The target is a GINS subunit domain-containing protein from Thermogladius.

Target sequence: MIVVWARMLFELVFGRVMEFLKRDFEEDSVKIEVYKDGLRLTTFEGVLELVKGGEYTVPRWLADLLAKKGYVKIKDARIPVESLSVLAYNEETAYSKPLTNKLKGFFYMTMFKARRDLTEEAKTTGDLSKFEELKKIEDAMDSLLKSRVRKLVNYSLLPDVQQDVEEKLSEEEKYLLKTLRAIVALWKKKVGE

Starting minibinder: MELTNAELQQIVNEALEERVRLAINSFAAAREVVPEVAALKREAGVDLSDLVRDAERIHRRMGRRAGRQPRAFREVLRAQR

Folding the sequences together gives this model.
């Protein structure tokens, strides 16, 4: 009985819902700058006519495909190291207080993808400055993640989540908080039996 | 070296087909979870309905994107057969 419930919660947490979030991340809109004229592509949204130097909004899966082929540049693909460090500092210095930063969209998947892309770039070019940037990114990511998760665990103990808290959560954090609350509720029921 | 527009379109069409398959599979996967969540509530008193509603909402969002296929997209898929 308990093994069945733990397995079902695990499948919800790590299987299906995280796959849905990943699909949504891939379908999320991003901006591209086009390098080449004469591109006319049929997509879900109709025909895209892409002009060199133009900026367009397309799904991430399409942006990645075109960027890999050298046709476009994805704009705002990274969170600058300085911005990430400020987020980490702000959240850490307010450690025992409510969430400080408002994180948008798929903040964590974007951040981890940017790290992977920079890692590959650093390996390909051998550029030492990129490895130095990676270290700063990792440190800021670790600090921010620890601070945010600790606060979400605290919120998971409350009977309700207020709207001002939900407005500050990334999509990944909204799911994590709901999962944590479900785990605590299940444990309370089982320990009281 | 450089792809013609038709060759690039073919690569995009393969990716579009994959997006459709992913949406269909995600829809099927979401439906598999609903009965098990209901069984948990019935047998163990654990209410995970908020998680199920969120998963269903995300799934419907993906299904809406797949269902908005343009006529040209369907014709390209048919032509690739």
């Amino acid at each position: 009985m308990i093994v069945v419930w733990a397995r079902m919660l695990f499948e919800l947490v790590f299987g299906r819902v995280m796959e849905f979030l990943k699909r949504d991340f891939e379908e999320d809109s991003v901006k591209i700058e086009v390098y080449k004229d004469g591109l006319r592509l049929t997509t879900f949204e109709g025909v895209l006519e892409l002009v060199k130097g133009g900026e367009y909004t397309v799904p991430r899966w399409l942006a990645d495909l075109l960027a890999k082929k050298g046709y476009v540049k994805i704009k705002d693909a990274r969170i600058p190291v300085e911005s990430l460090s400020v987020l980490a500092y702000n959240e850490e210095t307010a450690y025992s207080k409510p969430l400080t930063n408002k994180l948008k969209g798929f903040f964590y998947m974007t951040m981890f993808k940017a790290r992977r892309d920079l890692t590959e770039e650093a390996k390909t070019t051998g550029d030492l400055s990129k490895f130095e940037e990676l270290k700063k990114i990792e440190d800021a990511m670790d600090s921010l993640l620890k601070s945010r998760v600790r606060k979400l665990v605290n919120y998971s103990l409350l009977p309700d989540v207020q709207q001002d808290v939900e407005e500050k959560l990334s999509e990944e954090e909204k799911y994590l908080l709901k999962t944590l609350r479900a785990i605590v509720a299940l444990w309370k029921k089982k320990v009281g039996e | 070296m450089e792809l013609t527009n038709a060759e690039l379109q073919q690569i995009v069409n393969e990716a579009l087909e994959e997006r459709v398959r992913l949406a269909i599979n995600s829809f099927a996967a979401a439906r598999e979870v609903v009965p098990e969540v209901a069984a948990l509530k019935r047998e163990a008193g654990v209410d995970l309905s908020d998680l199920v509603r969120d998963a269903e909402r995300i799934h419907r969002r993906m299904g809406r994107r797949a269902g908005r296929q343009p006529r040209a997209f369907r014709e390209v898929l048919r032509a690739q057969r």

All structures here were modeled, and every effect on binding is a prediction drawn from them, not a measurement.

In round 1, R19K, L40F and E43D together gave a weaker predicted binder than the starting design, which remained the reference, the best design so far. On the binder's first helix, Arg19 had formed salt bridges with the target's Glu26 and Glu27, whereas lysine kept only the Glu26 pairing. Phe40 added contact with the target's Leu186, and Asp43 settled against its Trp5. Losing arginine's broad, forked charged group may have outweighed these gains.

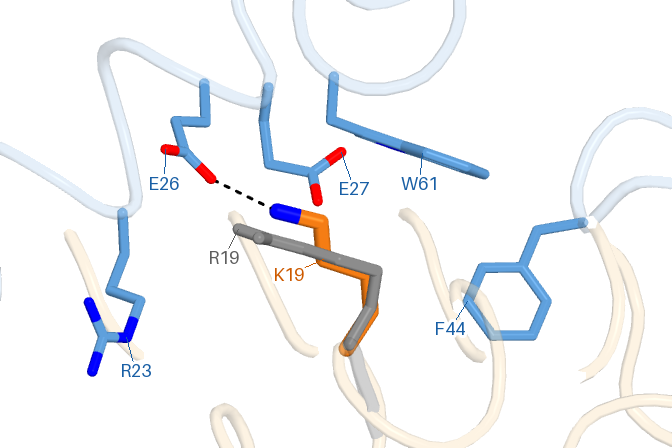
R19K beside the target's Arg23, Glu26, Glu27 and Trp61, with the old side chain in gray, the new one in orange and target residues in blue. Dashes in these pictures mark polar contacts in a single prediction; only those that persist from model to model count as bonds in the text.

Once N5L was made in round 2, the predicted interaction was about the same, and the reference was kept. Asn5, early in the first helix, had hydrogen-bonded to the backbone of the target's Arg40. Leucine could not do this and only grazed that stretch, so the bond appeared dispensable.

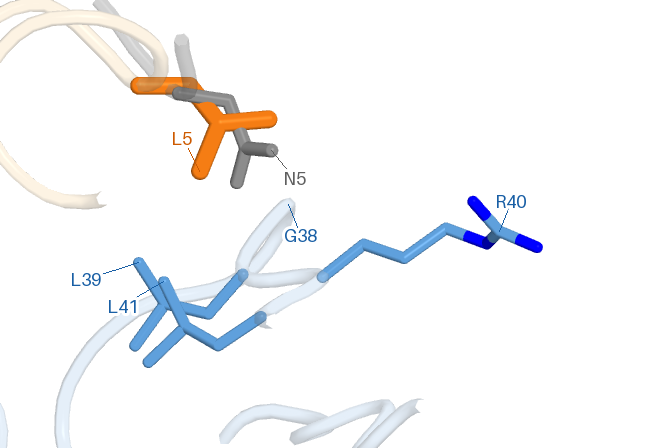
N5L near the target's Gly38, Leu39, Arg40 and Leu41.

Relative to the reference, S26D made the predicted interaction stronger in round 3, and it was carried forward. Ser26, midway along the first helix, had rested against the target's Phe20. Aspartate kept that contact and added a salt bridge with the target's Arg23, while the binder's Ala29 also met Phe20. Placing a negative charge beside that arginine was the likely source of the gain.

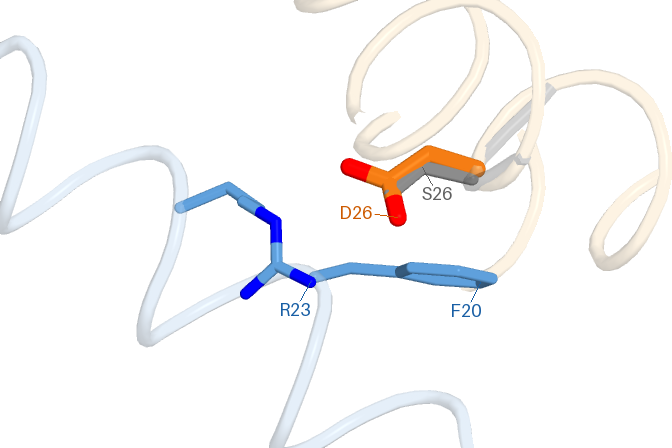
S26D with the target's Phe20 and Arg23.

In round 4, the variant carrying R19K and Q69E was a weaker predicted binder and was set aside. Lys19 again held only part of arginine's pairing, this time with the target's Glu27. On the second helix, Gln69 had lain against the target's Phe44, but glutamate found no lasting partner. Either loss could have mattered.

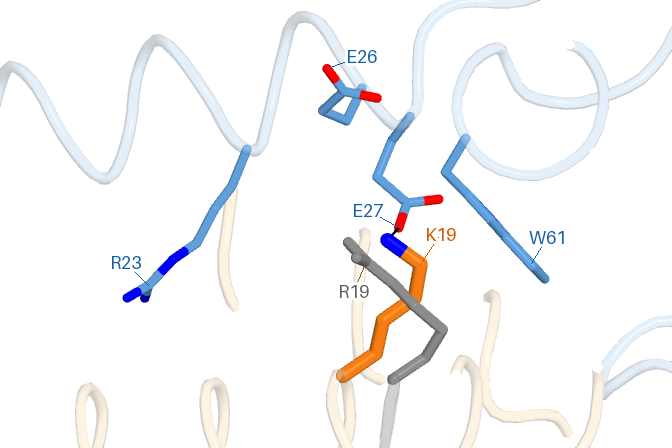
R19K among the target's Arg23, Glu26, Glu27 and Trp61.

Once E43Q, L51K and R61N were made in round 5, the modeled interaction was severely undermined, and all were discarded. Leu51, on the second helix, had contacted the target's Val17 and Tyr175. In a repositioned binder, Lys51 instead lay by the target's Phe20 and paired with its Asp24, formerly the partner of Arg61. Asn61 bonded to the backbone of the target's Phe44, and Gln43 moved from the target's Trp5 to Ala182. A charge at a largely hydrophobic site may have driven the rearrangement.

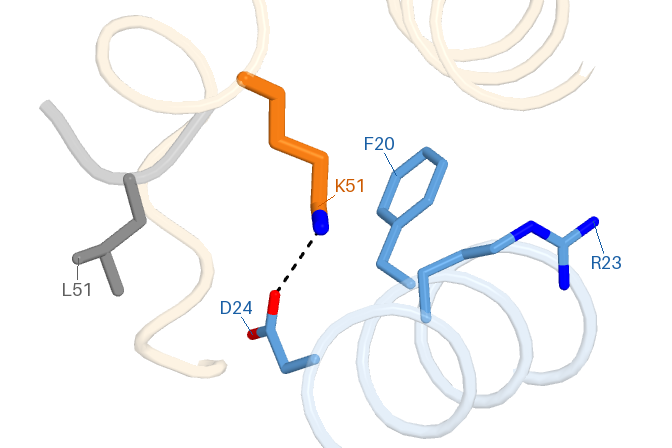
L51K near the target's Phe20, Arg23 and Asp24, with the old binder laid onto the new pose.

In round 6, L16G and D26Y made the predicted interaction weaker, leaving the reference unchanged. Leu16 of the first helix had covered the target's Thr43, Phe44 and Trp61. Glycine left that patch almost bare, and it also tends to destabilize helices. Tyr26 still touched the target's Phe20 and Arg23 but could not form a salt bridge, so each mutation offered a plausible cause.

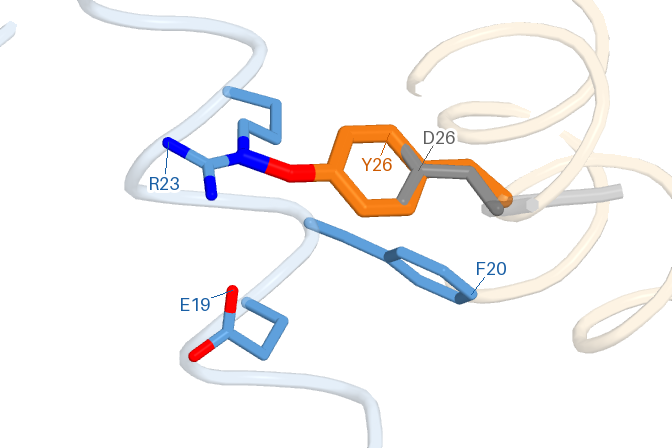
D26Y beside the target's Glu19, Phe20 and Arg23.

In round 7, A44S, L51Y and I58Y produced a stronger predicted binder, which became the reference. Tyr51 spread across the target's Arg16, Val17 and Phe20. Further along the second helix, Ile58 had touched the target's Arg23 and Asp24, whereas Tyr58 met Phe20 and Arg23 and hydrogen-bonded to Glu27. Ser44, ending the first helix, fitted against the target's Ala182 and Leu186, where alanine had made only glancing contact. Tyrosine's broad ring and polar tip seemed suited to this mixed surface, though the credit belonged to the set.

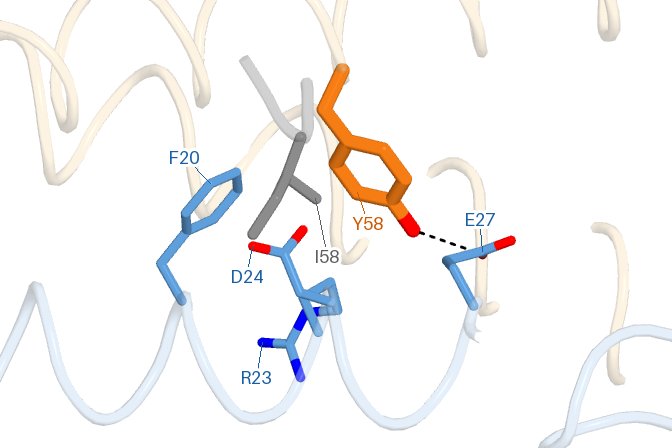
I58Y with the target's Phe20, Arg23, Asp24 and Glu27.

Once L22A, A29I and Y51S were made in round 8, the predicted interaction was weakened, and they were dropped. Ala22 still touched the target's Arg23, as leucine had. Ile29 contacted the target's Arg16 and Phe20 but lacked Ala29's backbone hydrogen bond to Arg16. Ser51 hydrogen-bonded to the target's Tyr175 yet no longer reached Arg16 or Phe20, suggesting that a hydroxyl was no substitute for the whole ring.

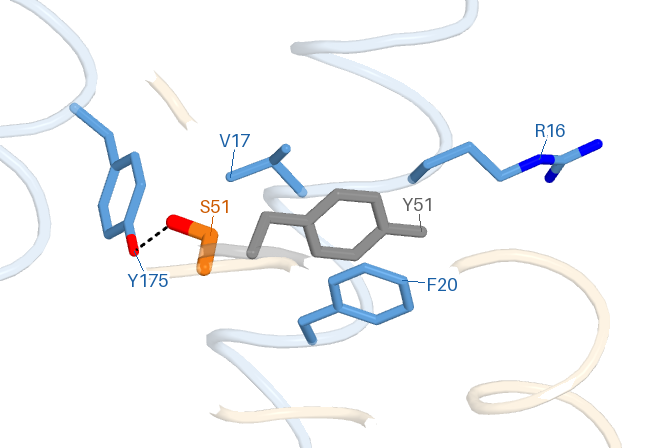
Y51S among the target's Arg16, Val17, Phe20 and Tyr175.

Relative to the reference, A15I, L16Y and R65E left the predicted interaction neither stronger nor weaker in round 9, and they were not adopted. Ile15 lay against the target's Trp61, as alanine had. Tyr16 kept leucine's contacts and added a hydrogen bond to the backbone of the target's Phe44. On the second helix, Glu65 gave up arginine's salt bridges with the target's Glu27 and Glu45. Gains and losses may have canceled, or each may have been small.

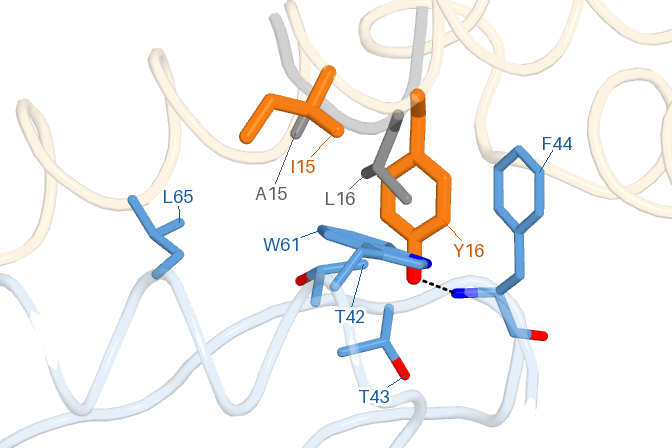
L16Y and A15I near the target's Thr43, Phe44, Trp61 and Leu65.

In round 10, the variant with Q9E, R19M and L22W was a far weaker predicted binder and went no further. In the first helix, Gln9 had hydrogen-bonded to the backbone of the target's Thr42, while glutamate scarcely met that strand. Uncharged Met19 stayed against the target's Trp61 but lost the salt bridges to Glu26 and Glu27. Trp22 extended leucine's reach to the target's Glu19 and Phe20, which apparently could not repay the lost polar interactions.

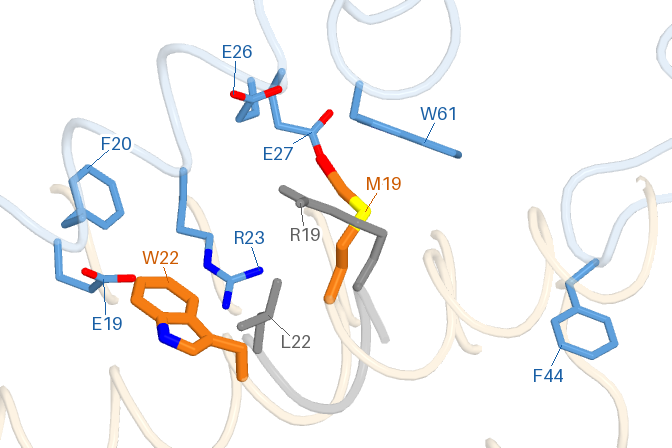
R19M and L22W with the target's Glu19, Phe20, Arg23, Glu26, Glu27 and Trp61.

Once A6E, Y51L and Y58I were made in round 11, the modeled interaction was undermined, so the reference stood. Binder position 6 had no persistent target contact in either form. Restoring Leu51 and Ile58 took both positions off the target's Phe20 and removed the hydrogen bond to its Glu27. Since Ser44 was still present, this pointed to one or both tyrosines as the source of the gain in round 7.

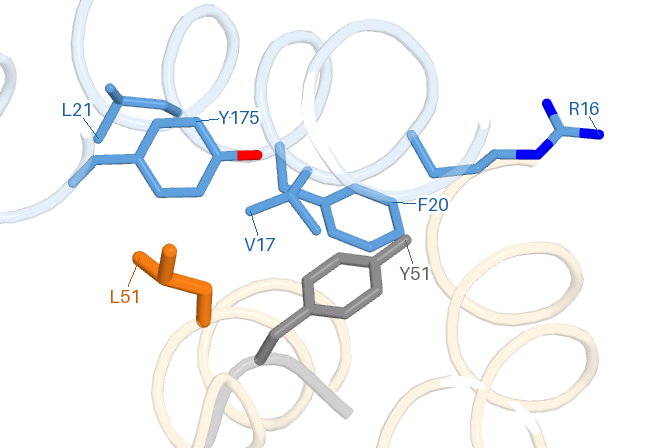
Y51L among the target's Arg16, Val17, Phe20 and Tyr175.

In round 12, L8A made the predicted interaction neither stronger nor weaker, and leucine was retained. Leu8, in the first helix, had nestled among the target's Leu41, Leu66 and Tyr71, whereas alanine touched only Leu39. The contacts did not explain this tolerance, a reminder that a well-packed residue need not be essential.

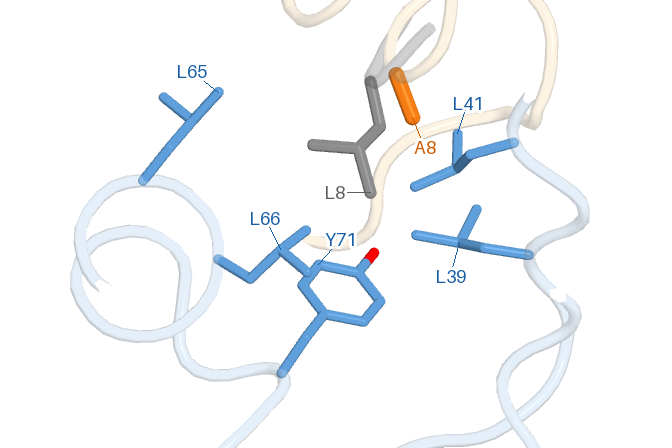
L8A near the target's Leu39, Leu41, Leu66 and Tyr71.

In round 13, L8M, Y51M and Y58F yielded a weaker predicted binder, and none was kept. Met8 lay against the target's Leu39, Leu41 and Lys69. Met51 fell back to the target's Val17 and Tyr175, as leucine had, while Phe58 lost both the Phe20 contact and the hydrogen bond to Glu27. Given that position 8 had tolerated alanine, the missing tyrosines were the likelier cause.

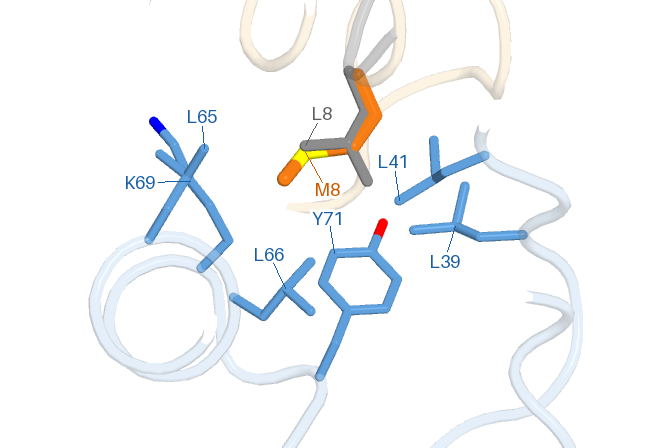
L8M with the target's Leu39, Leu41, Leu66, Lys69 and Tyr71.

Once A29E was made in round 14, the predicted interaction was essentially preserved, and the reference stayed. Glu29 kept the backbone hydrogen bond to the target's Arg16 and leaned against that residue, but formed no salt bridge. Merely placing an acid near an arginine was evidently not enough.

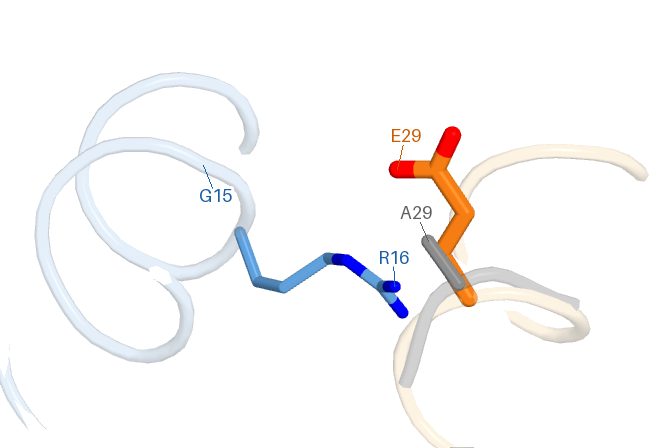
A29E beside the target's Gly15 and Arg16.

Relative to the reference, R68Q left predicted binding about level in round 15 and was not taken up. Arg68, late in the second helix, had only brushed the target's Phe44, and glutamine made no consistent contact. There was probably little to lose at this edge.

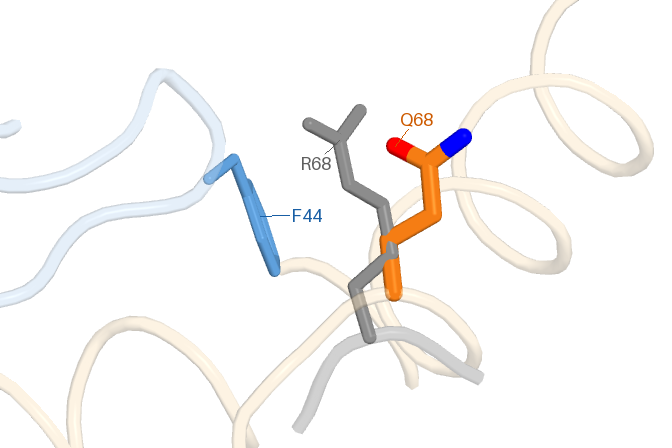
R68Q near the target's Phe44.

In round 16, the variant carrying R19Y and A55S was a weaker predicted binder and was set aside. Ser55, on the second helix, touched the target's Phe20 just as alanine had. Tyr19 rested against the target's Glu26 and Trp61 but formed no salt bridges. Every replacement of Arg19 had now accompanied a predicted loss, although always alongside other mutations.

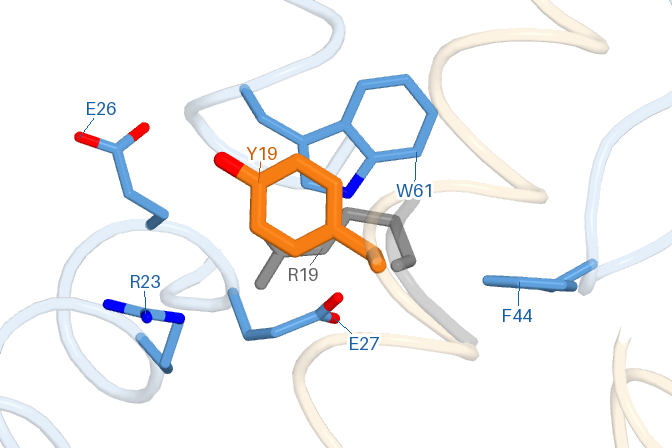
R19Y among the target's Glu26, Glu27, Phe44 and Trp61.

Once V33L and V46A were made in round 17, the predicted interaction was strengthened, and this variant became the reference. The binder settled into a different position. In the first helix, Leu33 met the target's Val13, where valine had touched Leu12 and Arg16. In the loop between the helices, Ala46 lay against the target's Ala185 and Leu186, replacing valine's contacts with Lys178, Arg181 and Ala182. The binder's Glu36 also gained a salt bridge with the target's Arg16. A longer helix residue and a smaller loop residue may together have allowed a closer fit.

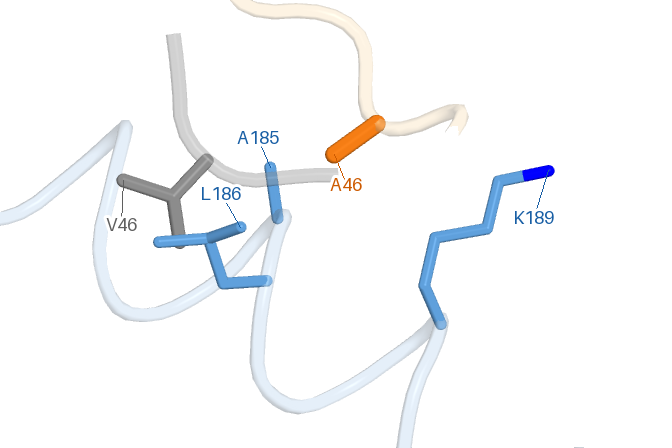
V46A near the target's Ala185, Leu186 and Lys189, with the old binder laid onto the new pose.

In round 18, I11W, L48H and Y58F made the predicted interaction far weaker, and they were discarded. The binder moved again, losing the Glu36 salt bridge and the Ala46 contacts. Bulky Trp11, in the first helix, met the target's Lys69 instead of Leu65. In the loop, His48 lay by the target's Tyr175 and Lys178, where leucine had touched Ala182. Phe58 left the target's Val17 and Phe20 for Arg23 and Glu27. The new arrangement seemed to have been disrupted, but no single mutation could be blamed.

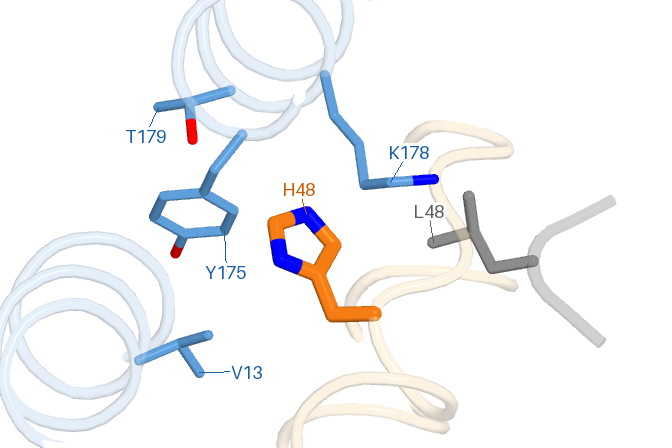
L48H near the target's Val13, Tyr175, Lys178 and Thr179, with the old binder laid onto the new pose.

The best design overall came from round 17 and carried S26D, V33L, A44S, V46A, L51Y and I58Y. It was predicted to bind far better than the start, with a confidently modeled interface.

Final sequence: MELTNAELQQIVNEALEERVRLAINDFAAARELVPEVAALKRESGADLSDYVRDAERYHRRMGRRAGRQPRAFREVLRAQR

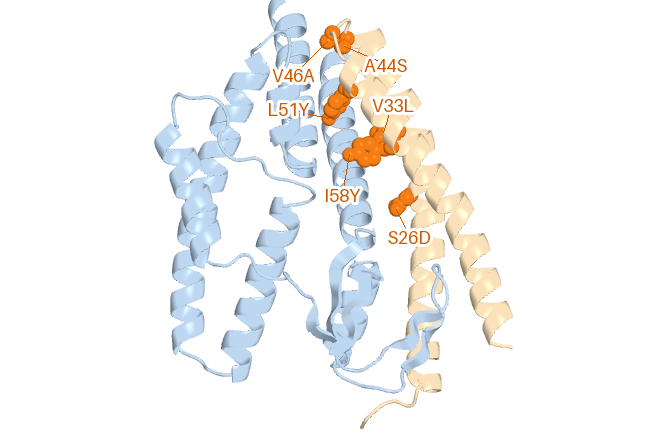
The whole final complex, with the target in pale blue, the binder in pale orange and side chains that differ from the start as orange spheres.

The predictions favored complementary charges along the target's Arg23 to Glu27 stretch. Aspartate at binder position 26, facing Arg23, was the only gain traced to a single mutation. Arginine seemed the best choice at position 19, where it bridged Glu26 and Glu27.

They also favored tyrosines at binder positions 51 and 58. In the final model, Tyr51 sat among the target's Val13, Tyr175, Lys178, Thr179 and Ala182, hydrogen-bonding to Tyr175 and Thr179, while Tyr58 covered Val17 and Phe20. Leucine at 33 was favored jointly with alanine at 46, both against hydrophobic target surface. On weaker evidence, position 16 suited a large side chain over the target's Phe44 and Trp61, and position 9 a glutamine bonded to the backbone of Thr42. Positions 5, 8, 29 and 68 each tolerated a substitution.

The changes to avoid, all inferred from combined mutations, were replacing Arg19 or either tyrosine, removing the charge at 26 and putting glycine at 16. The largest predicted losses came from sets that placed lysine at 51, altered positions 9, 19 and 22 together, or introduced rings at 11 and 48 while replacing Tyr58.